The target was endoribonuclease L-PSP from Actinomycetes, or possibly one domain of it, and the binder was a nanobody of 112 residues.

Target sequence: MATLQSFSFDVPAEQVFGYSQAVKVGETIYVAGQLSHDEDGNFLHADDFEAQAKQTFANLDKVLAHFGATRKQIVQDTVFVVNLSEHVDALAASHVEYFGDHRPATTGLSVDGLVFPGQLFEINVVVDMRLDA

Starting nanobody: EVQLVESGGGLVQAGGSLRLSCVASGITSDFNYAAWYRQPPGNERDWVATIPGSVTNYADSVKGRFTVSRDNAKNTLYLQMNSLEPEDTATYYCWDLPASIWGQGTLVTVSS

Here is the predicted structure of the unmutated complex.
Amino acid sequence: MATLQSFSFDVPAEQVFGYSQAVKVGETIYVAGQLSHDEDGNFLHADDFEAQAKQTFANLDKVLAHFGATRKQIVQDTVFVVNLSEHVDALAASHVEYFGDHRPATTGLSVDGLVFPGQLFEINVVVDMRLDA
Amino acid sequence: EVQLVESGGGLVQAGGSLRLSCVASGITSDFNYAAWYRQPPGNERDWVATIPGSVTNYADSVKGRFTVSRDNAKNTLYLQMNSLEPEDTATYYCWDLPASIWGQGTLVTVSS
Repeated sequence: MATLQSFSFDVPAEQVFGYSQAVKVGETIYVAGQLSHDEDGNFLHADDFEAQAKQTFANLDKVLAHFGATRKQIVQDTVFVVNLSEHVDALAASHVEYFGDHRPATTGLSVDGLVFPGQLFEINVVVDMRLDA
Repeated sequence: EVQLVESGGGLVQAGGSLRLSCVASGITSDFNYAAWYRQPPGNERDWVATIPGSVTNYADSVKGRFTVSRDNAKNTLYLQMNSLEPEDTATYYCWDLPASIWGQGTLVTVSS
């Protein structure tokens, strides 16, 4: 029987909307949509895709580190981009920079908006810790 | 440009009451996705009340004593604090989704 293990940054959005940053069940970690906030939960880099992506991936790394997981163990990611056609080149560059030669199963979506004003980018991932680090 | 400014803190005796205000400037907010937090001296910030829409949830330690209200015409969120206890001593902060930032906080000191 797998047990449930959760992780939170303890930022206000988690309390207001009632969610965890990640949930681990057995060897699988389901990571909630990561976005561009600082350690206090302030939203950063409104309307600046490249800076948001950098901050968002840094926050994803914090979630991975909590569980002792690595980027190479990400099997699936979904990226949500406001007005994706305007940001395709920047998204591709940021995604390649983050994953290097690792190739998760990726879906990219254009959306009308995300939760914070000026937010352009969000990514969720699924991690399988049975994979080599 | 966008700011949240808390006010209404001060020194009060145990059993007393205070009303805190949080004013948004640079934006208009209905405070439909908002929160009150507090940070006791030497401790981490923790939630007091959350507003995940039109319903307000309260931390167990303040339930029945604290009440959230709004005056949208004044772009203001309120925290009414009754039956104050020394354990309520803290800097109080508001958070509001459209503002996407913390305010500066207002200090509440409850003396025994």

The site combined helical target residues (Pro12, Ala13, Gln15, Val16 and Phe17) with loop residues (Val11, Asp40 to Phe43, and Val115 to Pro117). Numbering ran sequentially along each chain and followed no antibody scheme, and all substitutions were in the nanobody. Binding was never measured, and every structure and outcome described here was a computational prediction.

The first trial, p.Leu97Asn, was predicted to bind far worse than the starting design. Leu97, in CDR3, had rested against the target's Phe17, Val115 and Phe116, and the variant could not be placed reliably. A polar amide was probably a poor match for this hydrophobic cluster.

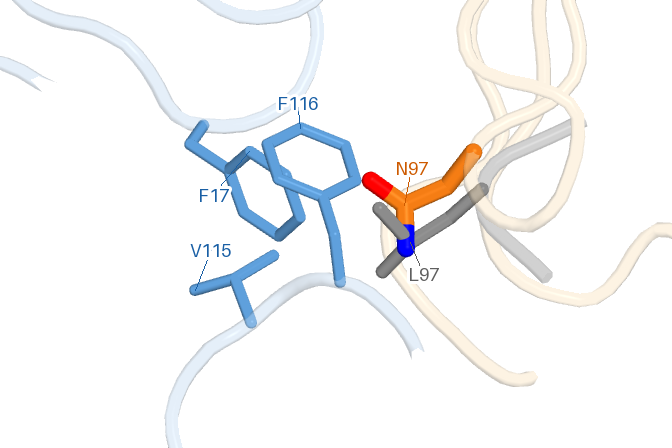
The p.Leu97Asn substitution, with the old side chain in gray, the new one in orange and target Phe17, Val115 and Phe116 in blue. In every panel, a dashed line is a polar contact in that particular model; the text goes by what most predictions agree on, which may be fewer bonds.

Combining p.Trp95Tyr with p.Leu97Met also gave a large predicted loss. Trp95, another CDR3 residue, had spanned the target's Pro12, Ala13, Val16 and Phe116. No dependable complex emerged, and the two substitutions could not be judged separately.

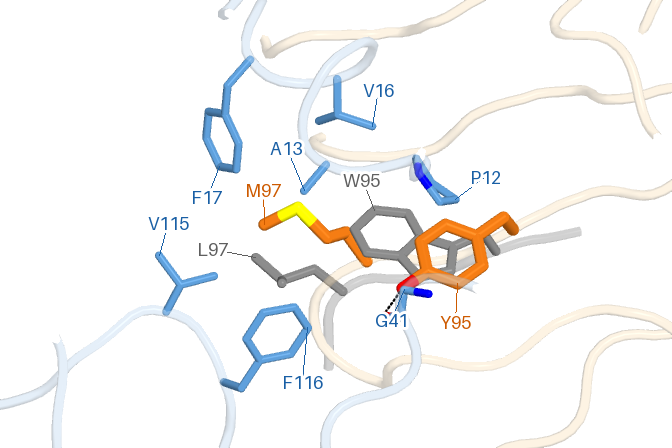
Substitutions p.Trp95Tyr and p.Leu97Met among target residues including Pro12, Val16, Phe17 and Phe116.

Together, p.Ile51Val and p.Ile101Ala were predicted to improve binding, and this variant became the running best. CDR2 position 51 lost its marginal contact with target Val16, while CDR3 position 101 still grazed target Asn42. The binder's Ser100 now hydrogen-bonded to the backbone of target Phe43 through its side chain instead of its main chain, and framework Trp102 lost a backbone bond to Asn42. Smaller side chains may have let the loops settle, but neither substitution could be credited alone.

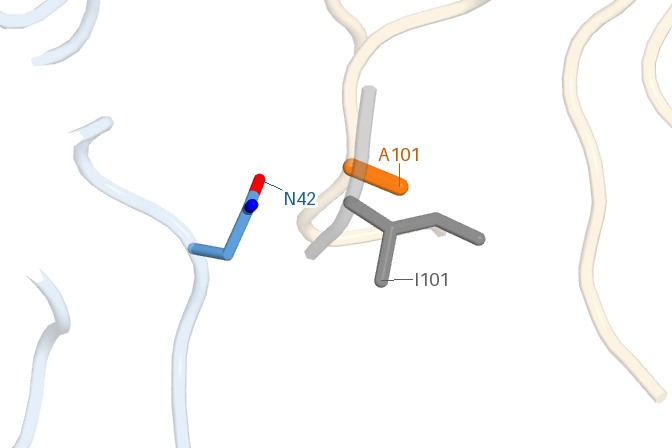
The p.Ile101Ala substitution beside target Asn42.

With p.Tyr33Asn, the nanobody was predicted to bind worse than the running best. Both side chains at this CDR1 position met the target's Val16 and Phe17, but a small amide presumably covered them less well than an aromatic ring.

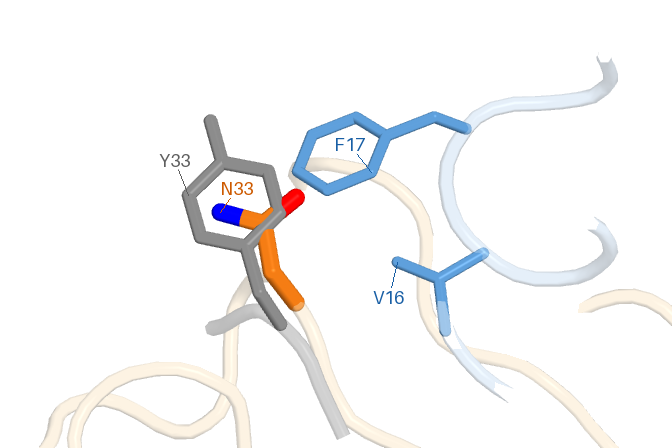
The p.Tyr33Asn substitution with target Val16 and Phe17.

The p.Trp95Val substitution was predicted to impair binding severely and left the nanobody's position uncertain. Valine was probably too short to replace an indole reaching from the target's Pro12 to Phe116.

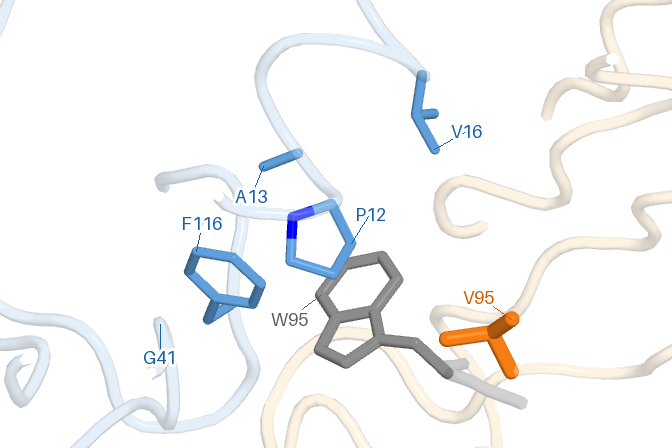
The p.Trp95Val substitution near target Pro12, Ala13, Val16 and Phe116.

Pairing p.Pro52Val with p.Leu97Pro brought a large predicted loss, again without a reliable binding mode. Pro52, in CDR2, had only brushed target Val16, whereas Leu97 had engaged the hydrophobic cluster. Proline at 97, which shortens the side chain and constrains the backbone, was the likelier cause, although it was not tested alone.

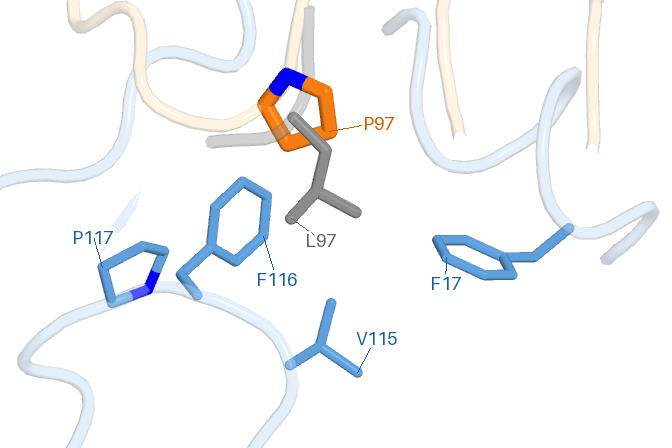
The p.Leu97Pro substitution, superimposed on the earlier design's pose, with target Phe17, Val115, Phe116 and Pro117.

The next trial, p.Pro98Met, yielded a predicted gain and was carried forward. Proline at this CDR3 position had scarcely reached target Pro117, whereas methionine lay against it. The longer, flexible side chain plausibly buried more nonpolar surface at the edge of the site.

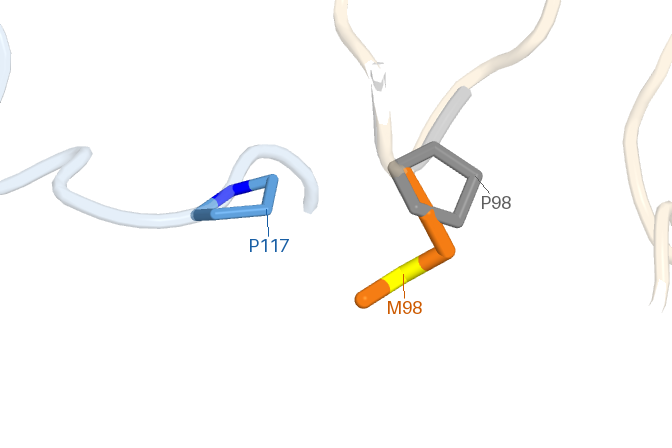
The p.Pro98Met substitution beside target Pro117.

The combination of p.Thr50Pro and p.Pro52Val left predicted binding essentially unchanged and was not retained. In CDR2, position 50 kept its contacts with target Gln15 and Val16, and position 52 stayed against Val16. The binder's Trp95 gained a hydrogen bond to target Asn42, with no net benefit.

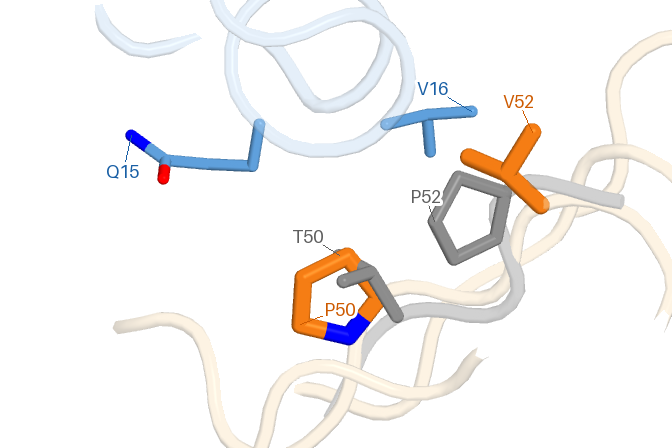
Substitutions p.Thr50Pro and p.Pro52Val with target Gln15 and Val16.

The p.Trp95Phe variant was predicted to bind far worse. Of the target's Pro12, Ala13 and Phe116, which tryptophan had touched, phenylalanine retained only Pro12. The binder's Leu97 exchanged target Val115 for Ala13, and its Met98 left Pro117, suggesting that CDR3 shifted around the smaller ring.

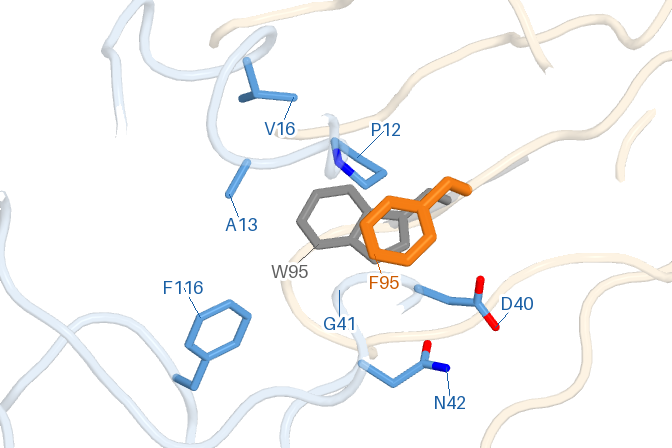
The p.Trp95Phe substitution near target Pro12, Ala13, Asn42 and Phe116.

A predicted loss followed p.Ala34Thr in CDR1. Either residue made only glancing contact with target Val16, and the binder's Ser100 regained its main-chain bond to target Phe43. These contacts did not explain the result.

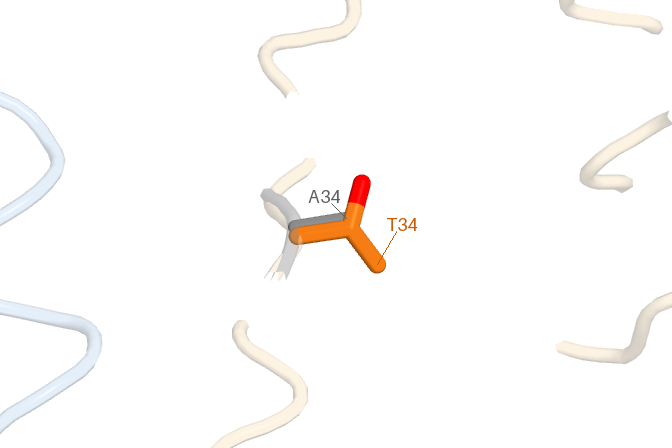
The p.Ala34Thr substitution, with no target residue close enough to be drawn.

Introducing p.Ala35Gln with p.Ser100Ala was predicted to impair binding greatly, and no trustworthy complex was obtained. Ala35, in CDR1, had lightly touched target Pro12 and Val16, while Ser100 had contacted target Phe43 and Phe116 and bonded to the Phe43 backbone. Crowding by glutamine, removal of the serine hydroxyl, or both could have been responsible.

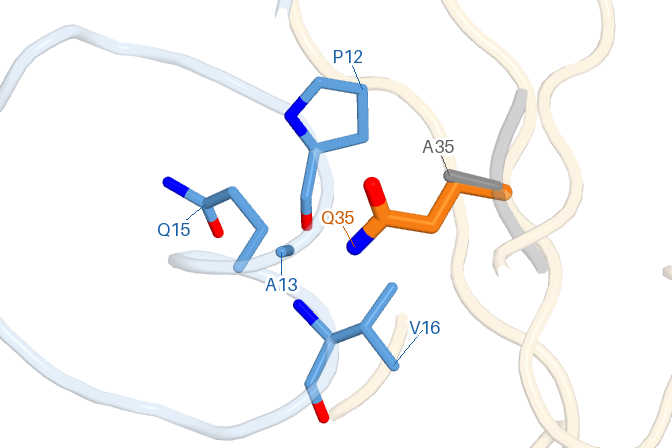
The p.Ala35Gln substitution, superimposed on the earlier design's pose, with target Pro12, Ala13, Gln15 and Val16.

For p.Leu97Tyr, the predicted loss was large. Tyrosine kept leucine's contacts with target Phe17, Val115 and Phe116 and added a hydrogen bond to the Val115 backbone, while the binder's Ser100 recovered its main-chain bond to Phe43. However, the binder's Pro52 and Met98 parted from target Val16 and Pro117, respectively. The bulkier ring may have pushed the surrounding interface apart.

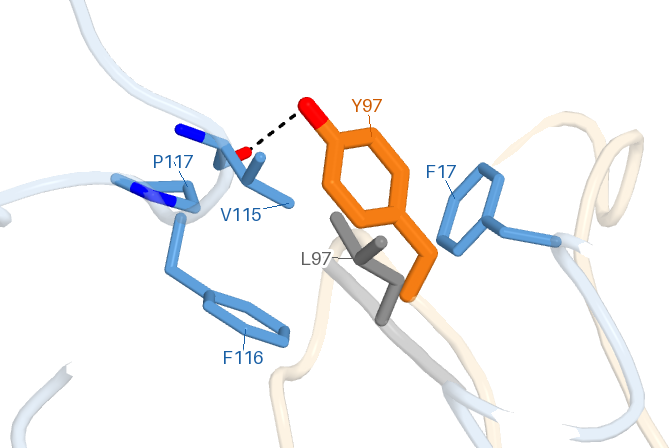
The p.Leu97Tyr substitution with target Phe17, Val115, Phe116 and Pro117.

The nanobody carrying p.Trp95Met was predicted to bind worse, though by less than the valine and phenylalanine variants. Methionine kept target Pro12 but lost Ala13 and Phe116. The binder's Leu97 moved from target Val115 to Ala13 and Val16, and its Met98 from Pro117 to Val115. This repacking may have partly compensated for the missing indole.

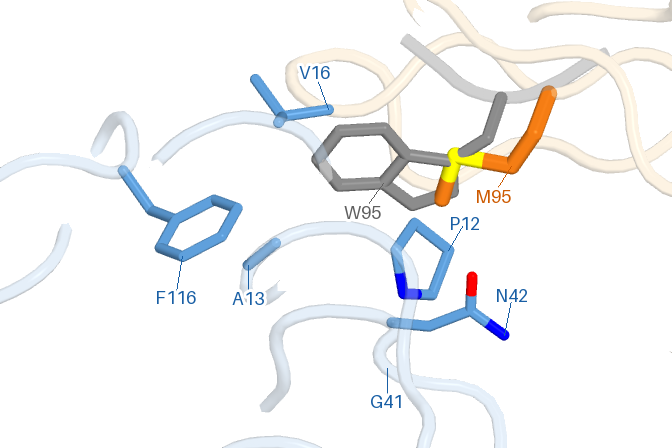
The p.Trp95Met substitution near target Pro12, Ala13, Val16 and Phe116.

A large predicted loss accompanied p.Ser100Phe, for which the complex could not be modelled with confidence. Phenylalanine lacked the hydroxyl that had bonded to the backbone of target Phe43, and was probably too bulky for the space between Phe43 and Phe116.

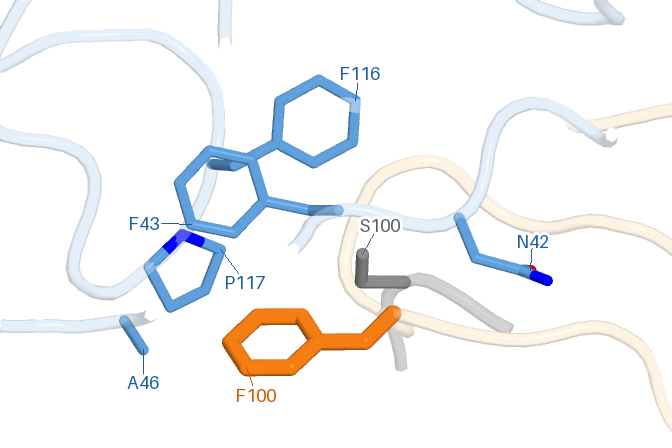
The p.Ser100Phe substitution near target Asn42, Phe43, Phe116 and Pro117.

The p.Pro52Ser substitution was predicted to improve binding and entered the running best. Serine preserved the contact with target Val16 and added a hydrogen bond to its backbone, which neither proline nor valine could make through its side chain. The binder's Trp95 and the backbone of its Ala101 also gained bonds to target Asn42. The Trp95 bond had appeared earlier without benefit, so it was unlikely to explain the gain alone.

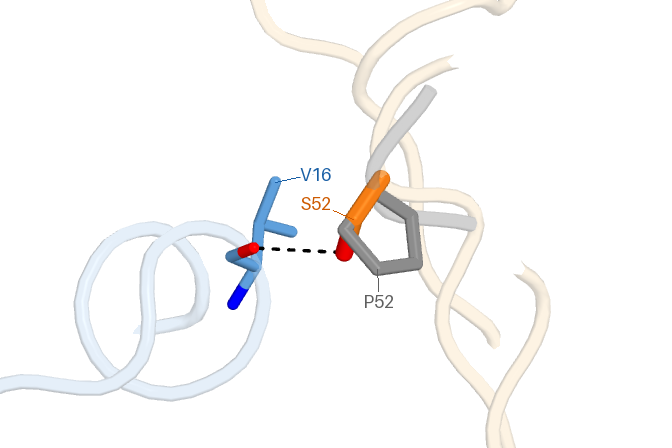
The p.Pro52Ser substitution beside target Val16.

In the following trial, p.Tyr33Val was predicted to bind far worse. Valine still met target Val16 and Phe17, but the binder lost the contact of Met98 with Pro117 and the bond from Ala101 to Asn42. Tyrosine's bulk may therefore have helped to hold CDR3 in place.

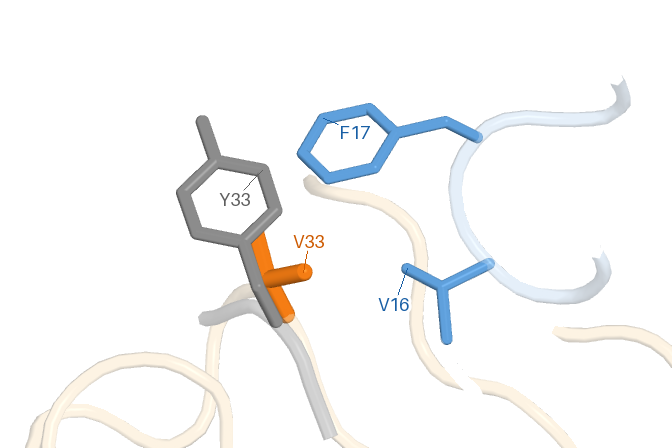
The p.Tyr33Val substitution with target Val16 and Phe17.

The p.Tyr33Ile substitution gave a predicted loss, milder than that with valine. Target Val16 and Phe17 remained in contact, but the binder's Met98 again left Pro117. Since asparagine, valine and isoleucine all fell short, the broad ring seemed to matter more than hydrophobicity alone.

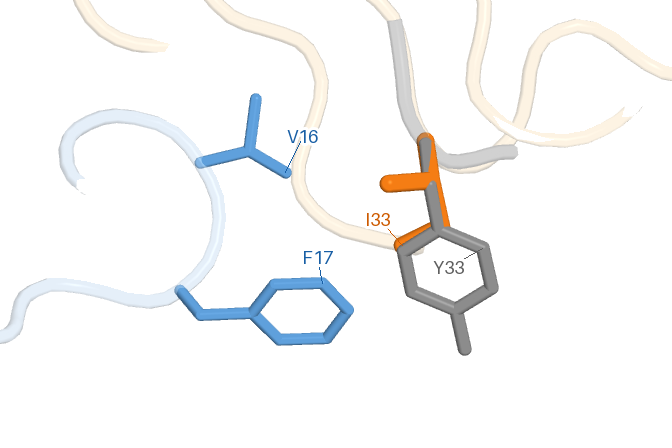
The p.Tyr33Ile substitution with target Val16 and Phe17.

The best design overall carried p.Ile51Val, p.Pro52Ser, p.Pro98Met and p.Ile101Ala. Its interface was modelled with confidence, and it was predicted to bind far better than the starting nanobody.

Final sequence: EVQLVESGGGLVQAGGSLRLSCVASGITSDFNYAAWYRQPPGNERDWVATVSGSVTNYADSVKGRFTVSRDNAKNTLYLQMNSLEPEDTATYYCWDLMASAWGQGTLVTVSS

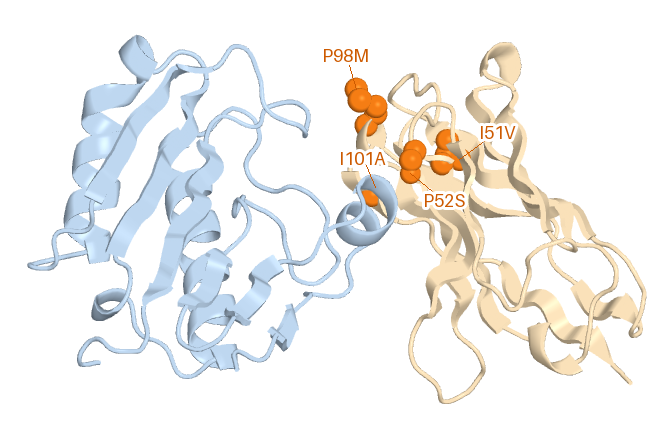
The final complex, with the target in pale blue, the binder in pale orange and side chains that differ from the start as orange spheres.

The predictions favored a closely fitted, largely hydrophobic centre. It rested on the binder's Trp95 against target Pro12, Ala13 and Phe116, its Leu97 against Phe17, Val115 and Phe116, and its Tyr33 against Val16 and Phe17. Position 95 called for the full indole, 97 for a medium-sized aliphatic side chain and 33 for an aromatic ring. The binder's Tyr37, Trp47 and Trp102, never varied, joined Thr50 in covering target Pro12 and Gln15.

Around this centre, the predictions favored a flexible nonpolar side chain at 98 to reach target Pro117, and small hydroxyl-bearing residues at 52 and 100 to bond with the backbone of target Val16 and Phe43. Smaller residues at 51 and 101 were favored as a pair. The changes to avoid were smaller side chains at 33 or 95, a polar amide or bulky ring at 97, a bulky ring at 100 and threonine at 34. An added hydrogen bond did not ensure a predicted gain, particularly when neighbouring contacts were lost.